The target is S-adenosylmethionine decarboxylase proenzyme from an Armatimonadota bacterium: MPTQSTTPINGKGVGRQLIMECWECNDKIYSREAIEEALREAVRRANATLLATYVHEFEPYGVSAVAVNAESHIFIHTWPEMGYIAFDAFTCGDHAIPEEAARVIKEVFQPRRVKTYELLRGHWP

The starting design is a 90-residue minibinder: GRIEAALRLALSRLQELVANRNPDPDEEAAEELIQIFAELLILAAQYREQDGELGDSAEEVIEFLEANQPNFSPDDREAAEQIIAILRAQ

Folding the sequences together gives this model.
């Protein structure tokens, strides 16, 4: 039976991926502006510096958005008709706090049902 | 290196999608474009964190994005401009 190991070969960390499913969100998920503002605040709260954003609106509803930092990024995808947000935050290094980004999404959109998963990237079991 | 290979792969995917696209893409094609542009933004940010590592690959990306601006939606043009600006900051 293989032993779980998190030790990188040359000591450098790879990353963490925080995935969050949000259901029964409030009506702000219909607003591109609310999503953009939440994304920027999520970056700030995660202790990261925003380099760029990309937002795409679907017809008739729905937004896919990404915020990009040097060693981290955050995706938000919304299905307002379902009251659903898919959130993904990937971070490298020690200073970014993806849990704070997820907290902002919950504060703004107030989902009644949430599931959160965490993946450790670059760690061989 | 790894960033150069990733840039070439992302560019190849974008080139293929643009060459085969219909002017009003369906939801699936739009999602693929979003993924490619998001990946290019991430790679551009990684390039910015490296000193002098991206030459020909970054130039190829810039040239393609500039040449194809009329083929992009307004949101995709904005993403393209950001990618170019980040890559040129070196």
């Amino acid at each position: 039976m293989p032993t779980q190991s998190t030790t990188p070969i040359n000591g450098k960390g790879v990353g963490r991926q925080l995935i969050m499913e949000c259901w029964e969100c409030n009506d702000k998920i219909y607003s591109r502006e609310a999503i953009e503002e939440a994304l920027r605040e999520a970056v700030r709260r995660a202790n990261a510096t925003l380099l760029a954003t990309y937002v795409h609106e679907f017809e008739p509803y729905g937004v896919s958005a990404v915020a990009v930092n040097a060693e981290s990024h955050i995706f938000i995808h919304t299905w307002p008709e379902m009251g659903y947000i898919a959130f993904d935050a990937f971070t490298c290094g020690d200073h970014a706090i993806p849990e704070e980004a997820a907290r902002v999404i919950k504060e703004v959109f107030q989902p009644r049902r949430v599931k959160t998963y965490e993946l450790l990237r670059g760690h061989w079991p | 290196g790894r960033i150069e290979a990733a840039l070439r792969l992302a560019l190849s995917r974008l080139q293929e999608l643009v060459a085969n696209r219909n002017p009003d893409p369906d939801e699936e094609a739009a999602e693929e474009l979003i993924q490619i542009f998001a990946e290019l933004l991430i790679l551009a940010a990684q390039y910015r964190e490296q000193d002098g590592e991206l030459g020909d690959s970054a130039e190829e990306v810039i040239e393609f994005l500039e040449a194809n601006q009329p083929n992009f939606s307004p949101d995709d043009r904005e993403a393209a401009e950001q990618i170019i600006a980040i890559l040129r900051a070196q």

The site lies mostly on the target's β-strands, which expose Tyr54, His56, His73 and Phe75, with Phe58 on a loop and Arg32 on a helix. The binder's helix 2 meets this surface with Glu31, Ile34, Phe37, Ala38, Leu41, Ile42 and Glu49. Its helix 4 adds Ala79 and polar contacts from Asp75, Asp76 and Gln82.

All structures and effects on binding here are computed predictions, not measurements. Each variant mutates the baseline, meaning the best binder so far, and is compared with it.

## Variant 1

Does Ile42→Phe make a better, worse or equivalent binder?

Result: A worse binder, by prediction. Ile42 rests against target His73 and Phe75, and with Phe the binder has no reliable placement. The larger, rigid ring may not fit beside those target rings.

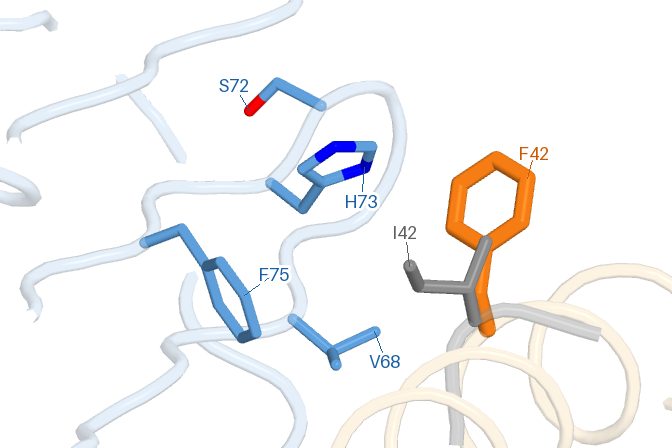
Ile42→Phe, with the old side chain gray, the new one orange, and target Val68, Ser72, His73 and Phe75 blue. In every panel, a dashed line is a polar contact in that particular model; the text counts only contacts that most of the models share.

## Variant 2

Will the target be bound less tightly after Gln35→Glu?

Result: No, predicted binding is about equally tight. Neither side chain at this helix 2 position keeps contact with the target, which probably explains why the added charge matters little. The baseline keeps Gln35.

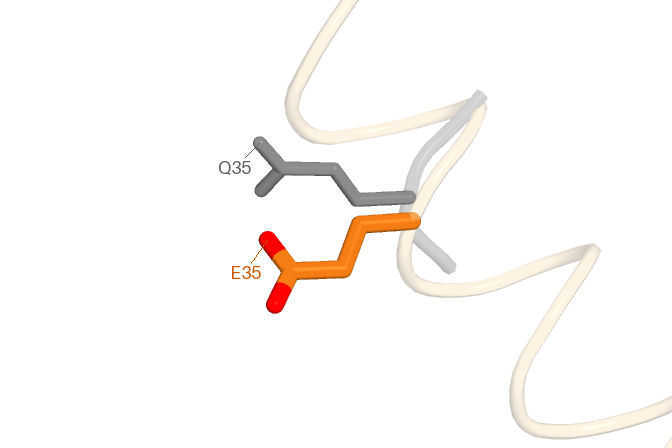
Gln35→Glu, with no target residue near enough to draw.

## Variant 3

How does Glu27→Val alter the way the binder recognises the target?

Result: Modelled recognition is essentially unchanged. Glu27 only grazes target Phe58, and Val makes no lasting contact, so little seems to be at stake. The mutation is not kept.

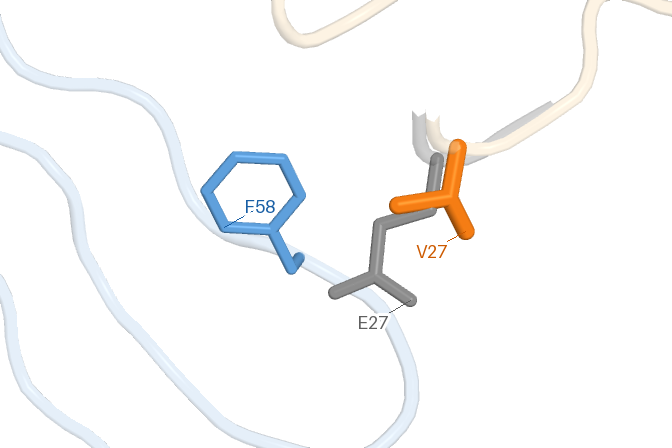
Glu27→Val beside target Phe58.

## Variant 4

With Leu41→Phe, is binding tightened or loosened?

Result: Loosened, by the look of the prediction. Leu41 lies against target Tyr54, whereas the Phe variant docks uncertainly. Both residues are hydrophobic, so size or shape is the likely problem.

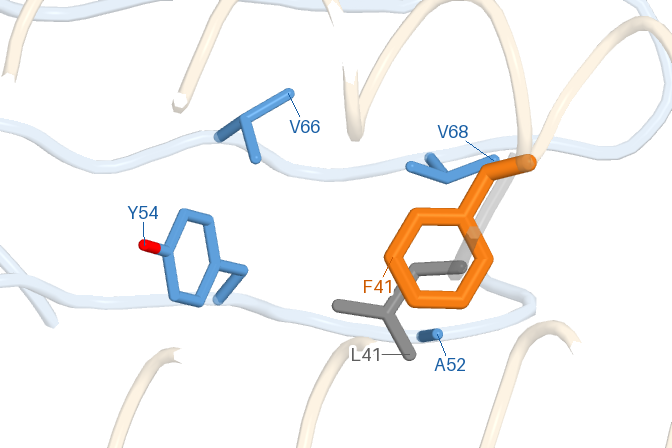
Leu41→Phe with target Ala52, Tyr54, Val66 and Val68.

## Variant 5

Does Phe37→Ala raise, lower or preserve binding?

Result: It lowers predicted binding. Phe37 packs against target Tyr54, and with Ala the complex is poorly defined. A methyl group is probably too short to cover the tyrosine ring.

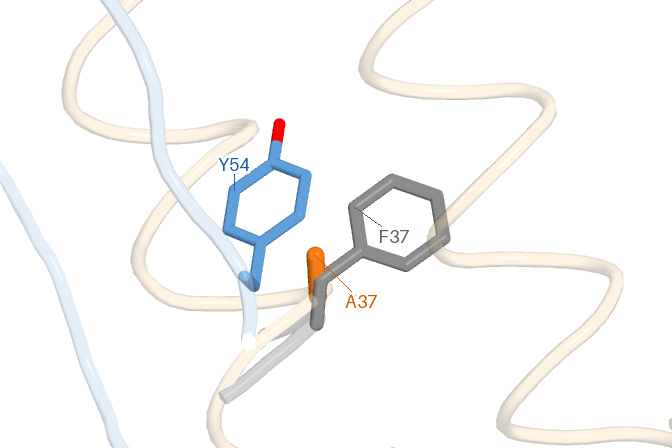
Phe37→Ala beside target Tyr54.

## Variant 6

Is the binder better, worse or equivalent with Ile34→Leu and Ala45→Leu?

Result: It is predicted to be worse. Ile34 contacts target Tyr54, His56 and Phe58, while Ala45 brushes target Leu51, Val68 and Asn69. The double mutant finds no convincing fit. Altered branching at 34 or extra bulk at 45 could be responsible, and the pair does not separate them.

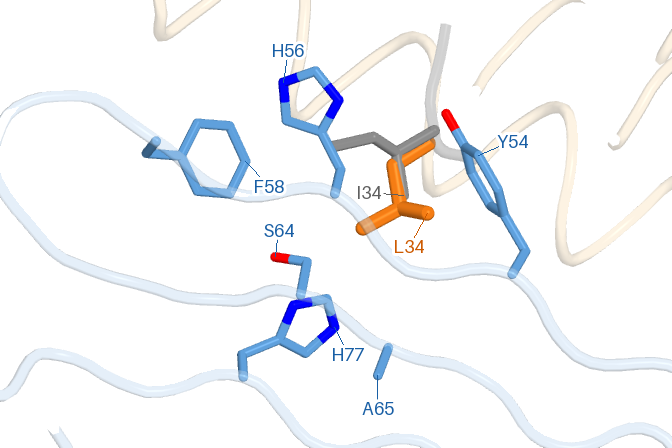
Ile34→Leu with target residues including Tyr54, His56 and Phe58.

## Variant 7

Will the target be held less tightly after Glu27→Asp and Glu49→Asp?

Result: No, about as tightly, as computed. Both mutations keep the charge but shorten the reach. Position 27 loses its faint touch on target Phe58, and position 49 goes from packing against target Ala70 to skimming it. These contacts appear dispensable, and the baseline stays as it is.

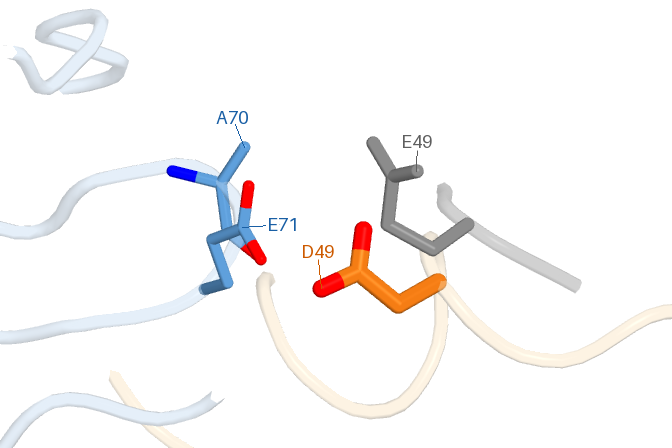
Glu49→Asp near target Ala70 and Glu71.

## Variant 8

What does Leu41→Ile do to recognition of the target?

Result: Predicted recognition worsens. Leu41 contacts target Tyr54, but its isomer leaves the binder's position in doubt. With size unchanged, shape probably matters: Ile branches closer to the backbone and also favors a helix less.

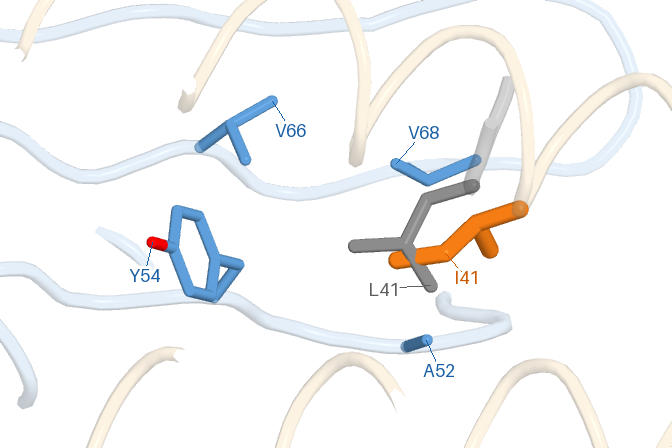
Leu41→Ile with target Ala52, Tyr54, Val66 and Val68.

## Variant 9

Does Gln82→Leu tighten or loosen binding?

Result: It loosens binding in the model. From helix 4, Gln82 touches target Ala52 and hydrogen-bonds to the backbone of target Thr53. Leu cannot form that bond, which may be why no dependable arrangement emerges.

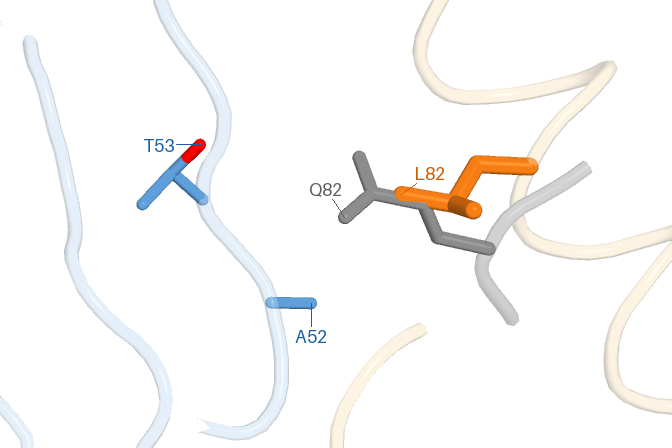
Gln82→Leu beside target Ala52 and Thr53.

## Variant 10

Is binding raised, lowered or preserved by Ile34→His?

Result: Computed binding is lowered. Ile34 offers a nonpolar surface to target Tyr54, His56 and Phe58, and the His variant cannot be placed with confidence. The polar imidazole may be costly to bury here.

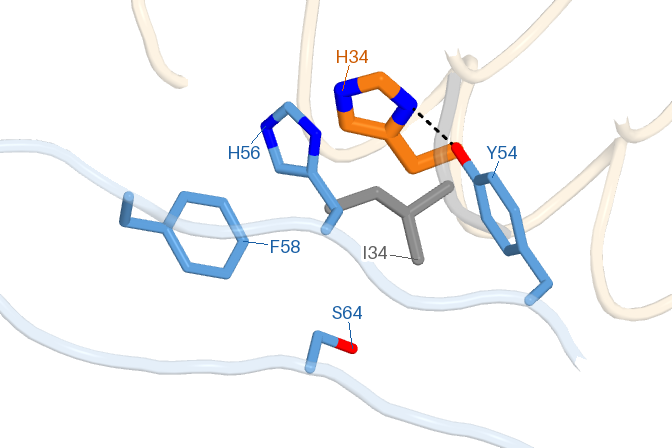
Ile34→His with target Tyr54, His56, Phe58 and Ser64.

## Variant 11

How does Asp76→Trp rate: better binder, worse binder or equivalent?

Result: A worse binder is predicted. Asp76 hydrogen-bonds to target Tyr54, and with Trp the docking becomes uncertain. The large indole probably sacrifices that bond and may crowd its neighbours.

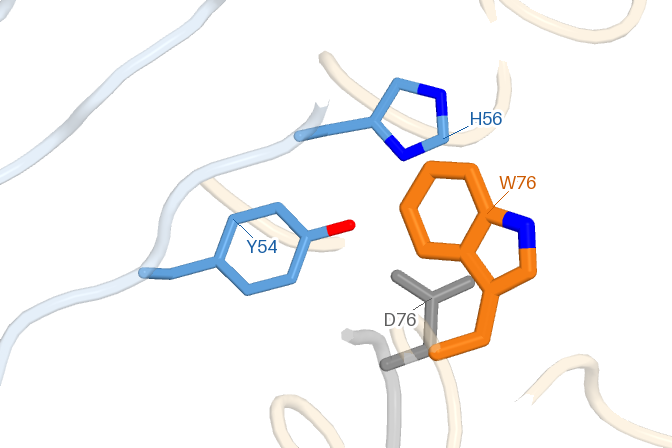
Asp76→Trp beside target Tyr54 and His56.

## Variant 12

Will the target be bound less tightly after Ala38→Glu?

Result: Yes, less tightly, according to the prediction. Ala38 sits against target Phe75, and the Glu variant has no clear binding mode. A long, charged side chain likely suits this close, nonpolar contact poorly.

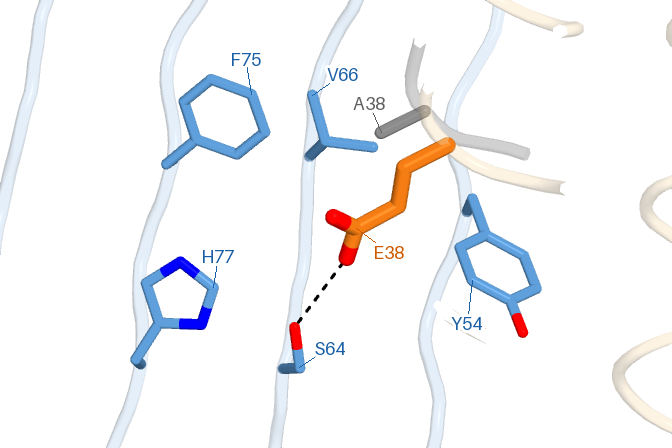
Ala38→Glu with target residues including Tyr54, Val66 and Phe75.

## Variant 13

How do Ala38→Ile and Gln46→Leu together alter recognition?

Result: Modelled recognition worsens, with no trustworthy placement of the binder. In the baseline, Ala38 meets target Phe75 while Gln46 has no stable target partner. Crowding at 38 is therefore the likelier cause, although neither mutation is tested alone.

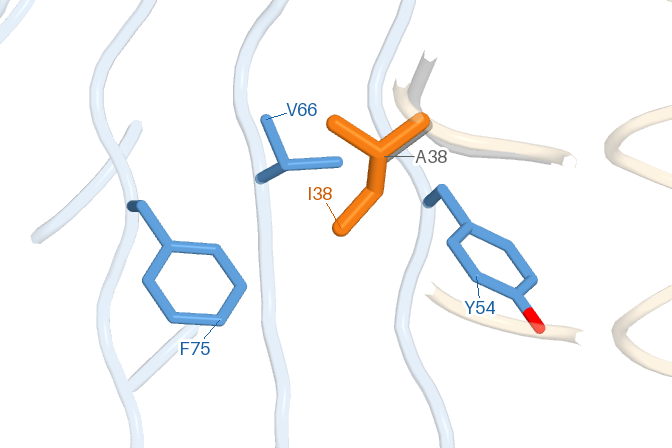
Ala38→Ile with target Tyr54, Val66 and Phe75.

## Variant 14

With Asp75→Phe and Asp76→Glu, is binding tightened or loosened?

Result: It is expected to loosen. Asp75 forms a salt bridge with target Arg32, and Asp76 hydrogen-bonds to target Tyr54. The variant's own contacts are too uncertain to read. Phe cannot make the salt bridge and the longer Glu may misalign the hydrogen bond, so either could contribute.

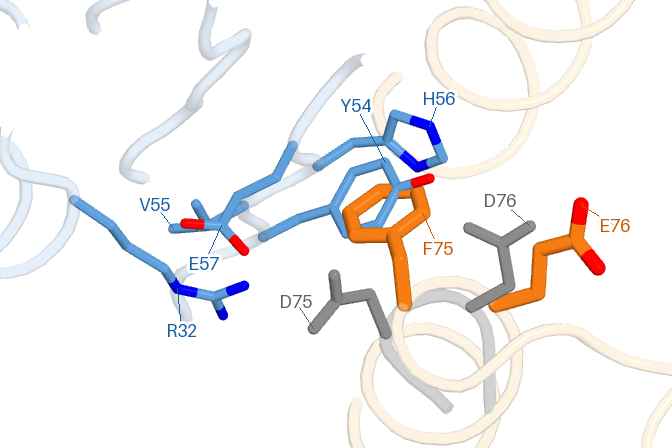
Asp75→Phe and Asp76→Glu laid onto the earlier design's pose, with target residues including Arg32, Tyr54 and His56.

## Variant 15

Do Gln46→Val and Gln82→Thr raise, lower or preserve binding?

Result: They lower predicted binding and leave the complex ill-defined. Gln46 makes no persistent contact, while Gln82 reaches target Ala52 and the Thr53 backbone. Thr may be too short to do the same, though two β-branched residues could also strain the helices.

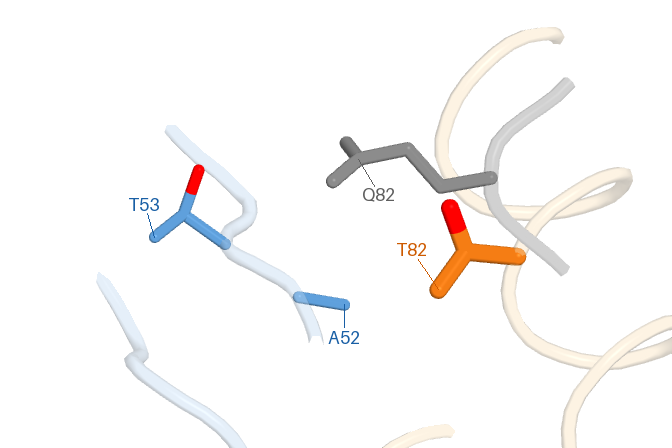
Gln82→Thr beside target Ala52 and Thr53.

## Variant 16

Does Ile34→Phe give a better, worse or equivalent binder?

Result: A far better binder, by prediction. Where Ile touches target Tyr54, His56 and Phe58, Phe keeps Tyr54 and reaches target Ser64, Ala65, Val66 and Phe75. Binder Asp76 also gains packing against target Tyr54. The flat, nonpolar ring seems to fill space over the strands that Ile leaves empty. This variant becomes the baseline.

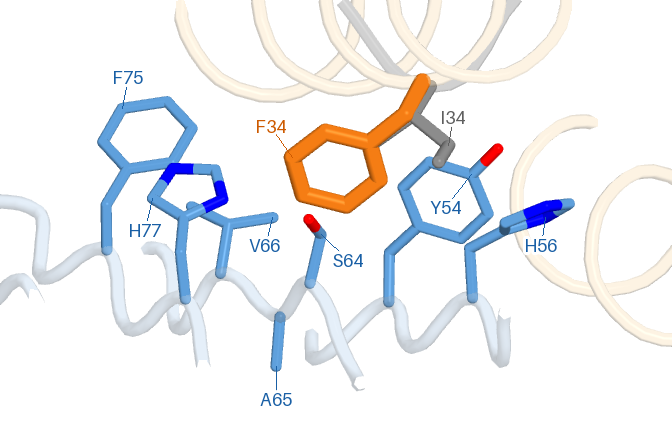
Ile34→Phe with target residues including Tyr54, Ser64, Val66 and Phe75.

## Variant 17

Will the target be held less tightly after Phe34→Tyr?

Result: Yes, the predicted hold is weaker. Tyr contacts target Tyr54, His56 and Ser64 but gives up Ala65, Val66 and Phe75. Binder Ala38 also loses target Val66 and Phe75, and binder Asp76 loses its packing against target Tyr54. The hydroxyl probably keeps the ring from settling into the nonpolar patch. Phe34 stays.

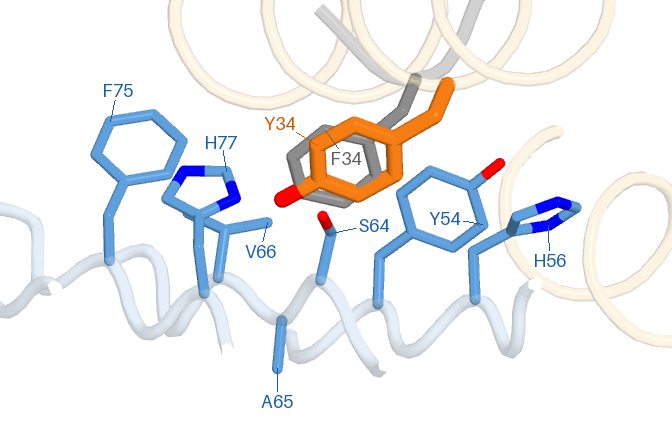
Phe34→Tyr with target residues including Tyr54, His56, Ser64 and Phe75.

## Variant 18

How does Glu31→Arg change recognition of the target?

Result: Computed recognition improves. Both side chains lie against target Phe58, and binder Asp76 loses its packing against target Tyr54, so the contacts do not explain the gain. A positive charge may suit the surroundings better. Arg31 joins Phe34 in the baseline.

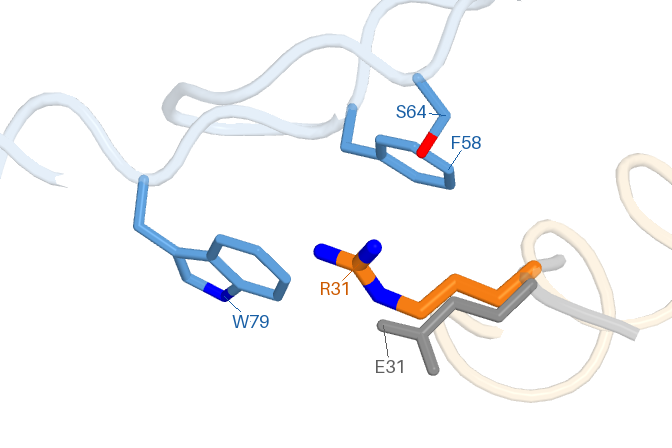
Glu31→Arg with target Phe58, Ser64 and Trp79.

## Variant 19

With Phe37→Leu and Ala45→Val, is binding tightened or loosened?

Result: Tightened, by the look of the model. Leu37 maintains the contact with target Tyr54, and Val45 packs against target Val68, which Ala only brushes. On helix 4, Asp75 gains a hydrogen bond to the backbone of target Glu57, and Asp76 gains one to target His56. The pair may let both helices seat better, but neither mutation can be credited alone. Both are kept.

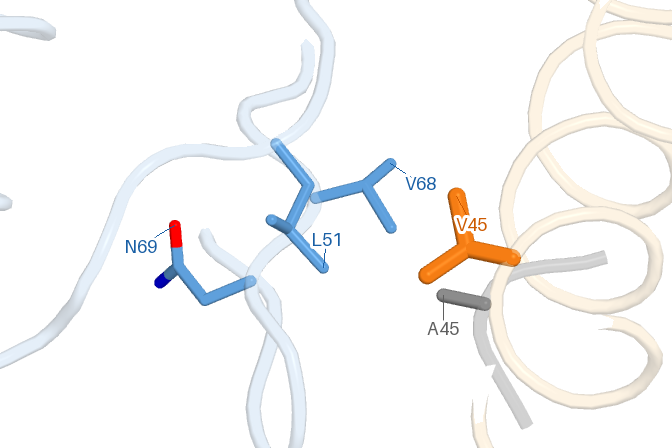
Ala45→Val with target Leu51, Val68 and Asn69.

## What the target wants

The best design overall carries Glu31→Arg, Ile34→Phe, Phe37→Leu and Ala45→Val: GRIEAALRLALSRLQELVANRNPDPDEEAARELFQILAELLILAVQYREQDGELGDSAEEVIEFLEANQPNFSPDDREAAEQIIAILRAQ

It is predicted to bind far better than the starting design, and its interface is modelled with confidence.

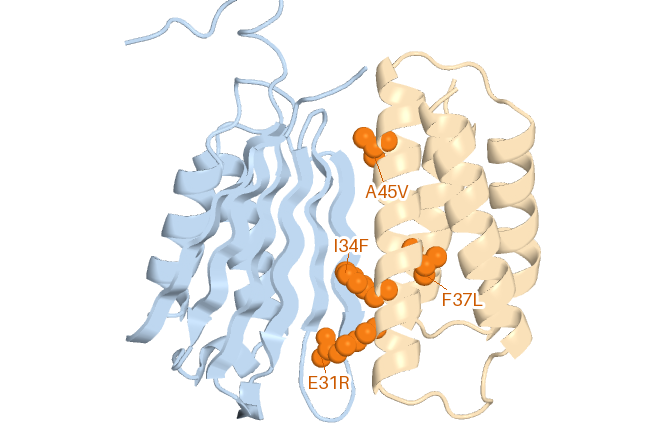
The final complex, with the target pale blue, the binder pale orange and the side chains that differ from the start as orange spheres.

The predictions favor a closely fitted hydrophobic face on binder helix 2, laid across target Tyr54, Val66, Val68 and Phe75. The largest gain comes from Phe at binder position 34, where the more polar rings of His and Tyr do less well. Around it, the favored binder residues are a small Ala at 38, Leu at 41, Ile at 42, and Leu at 37 paired with Val at 45. Arg is preferred to Glu at 31, and in the final complex it lies against target Phe58 and Trp79 and hydrogen-bonds to target Ser64.

On helix 4, the predictions favor keeping the polar contacts: Asp75 with target Arg32 and the Glu57 backbone, Asp76 with target Tyr54 and His56, and Gln82 with the backbone of target Thr53.

Judged in the starting design, the predictions argue against hydrophobic replacements for those polar residues, charge and probably bulk at 38, Phe at 41 or 42, Ile at 41, and Ala at 37. The mutations tried at binder positions 27, 35 and 49 make little predicted difference.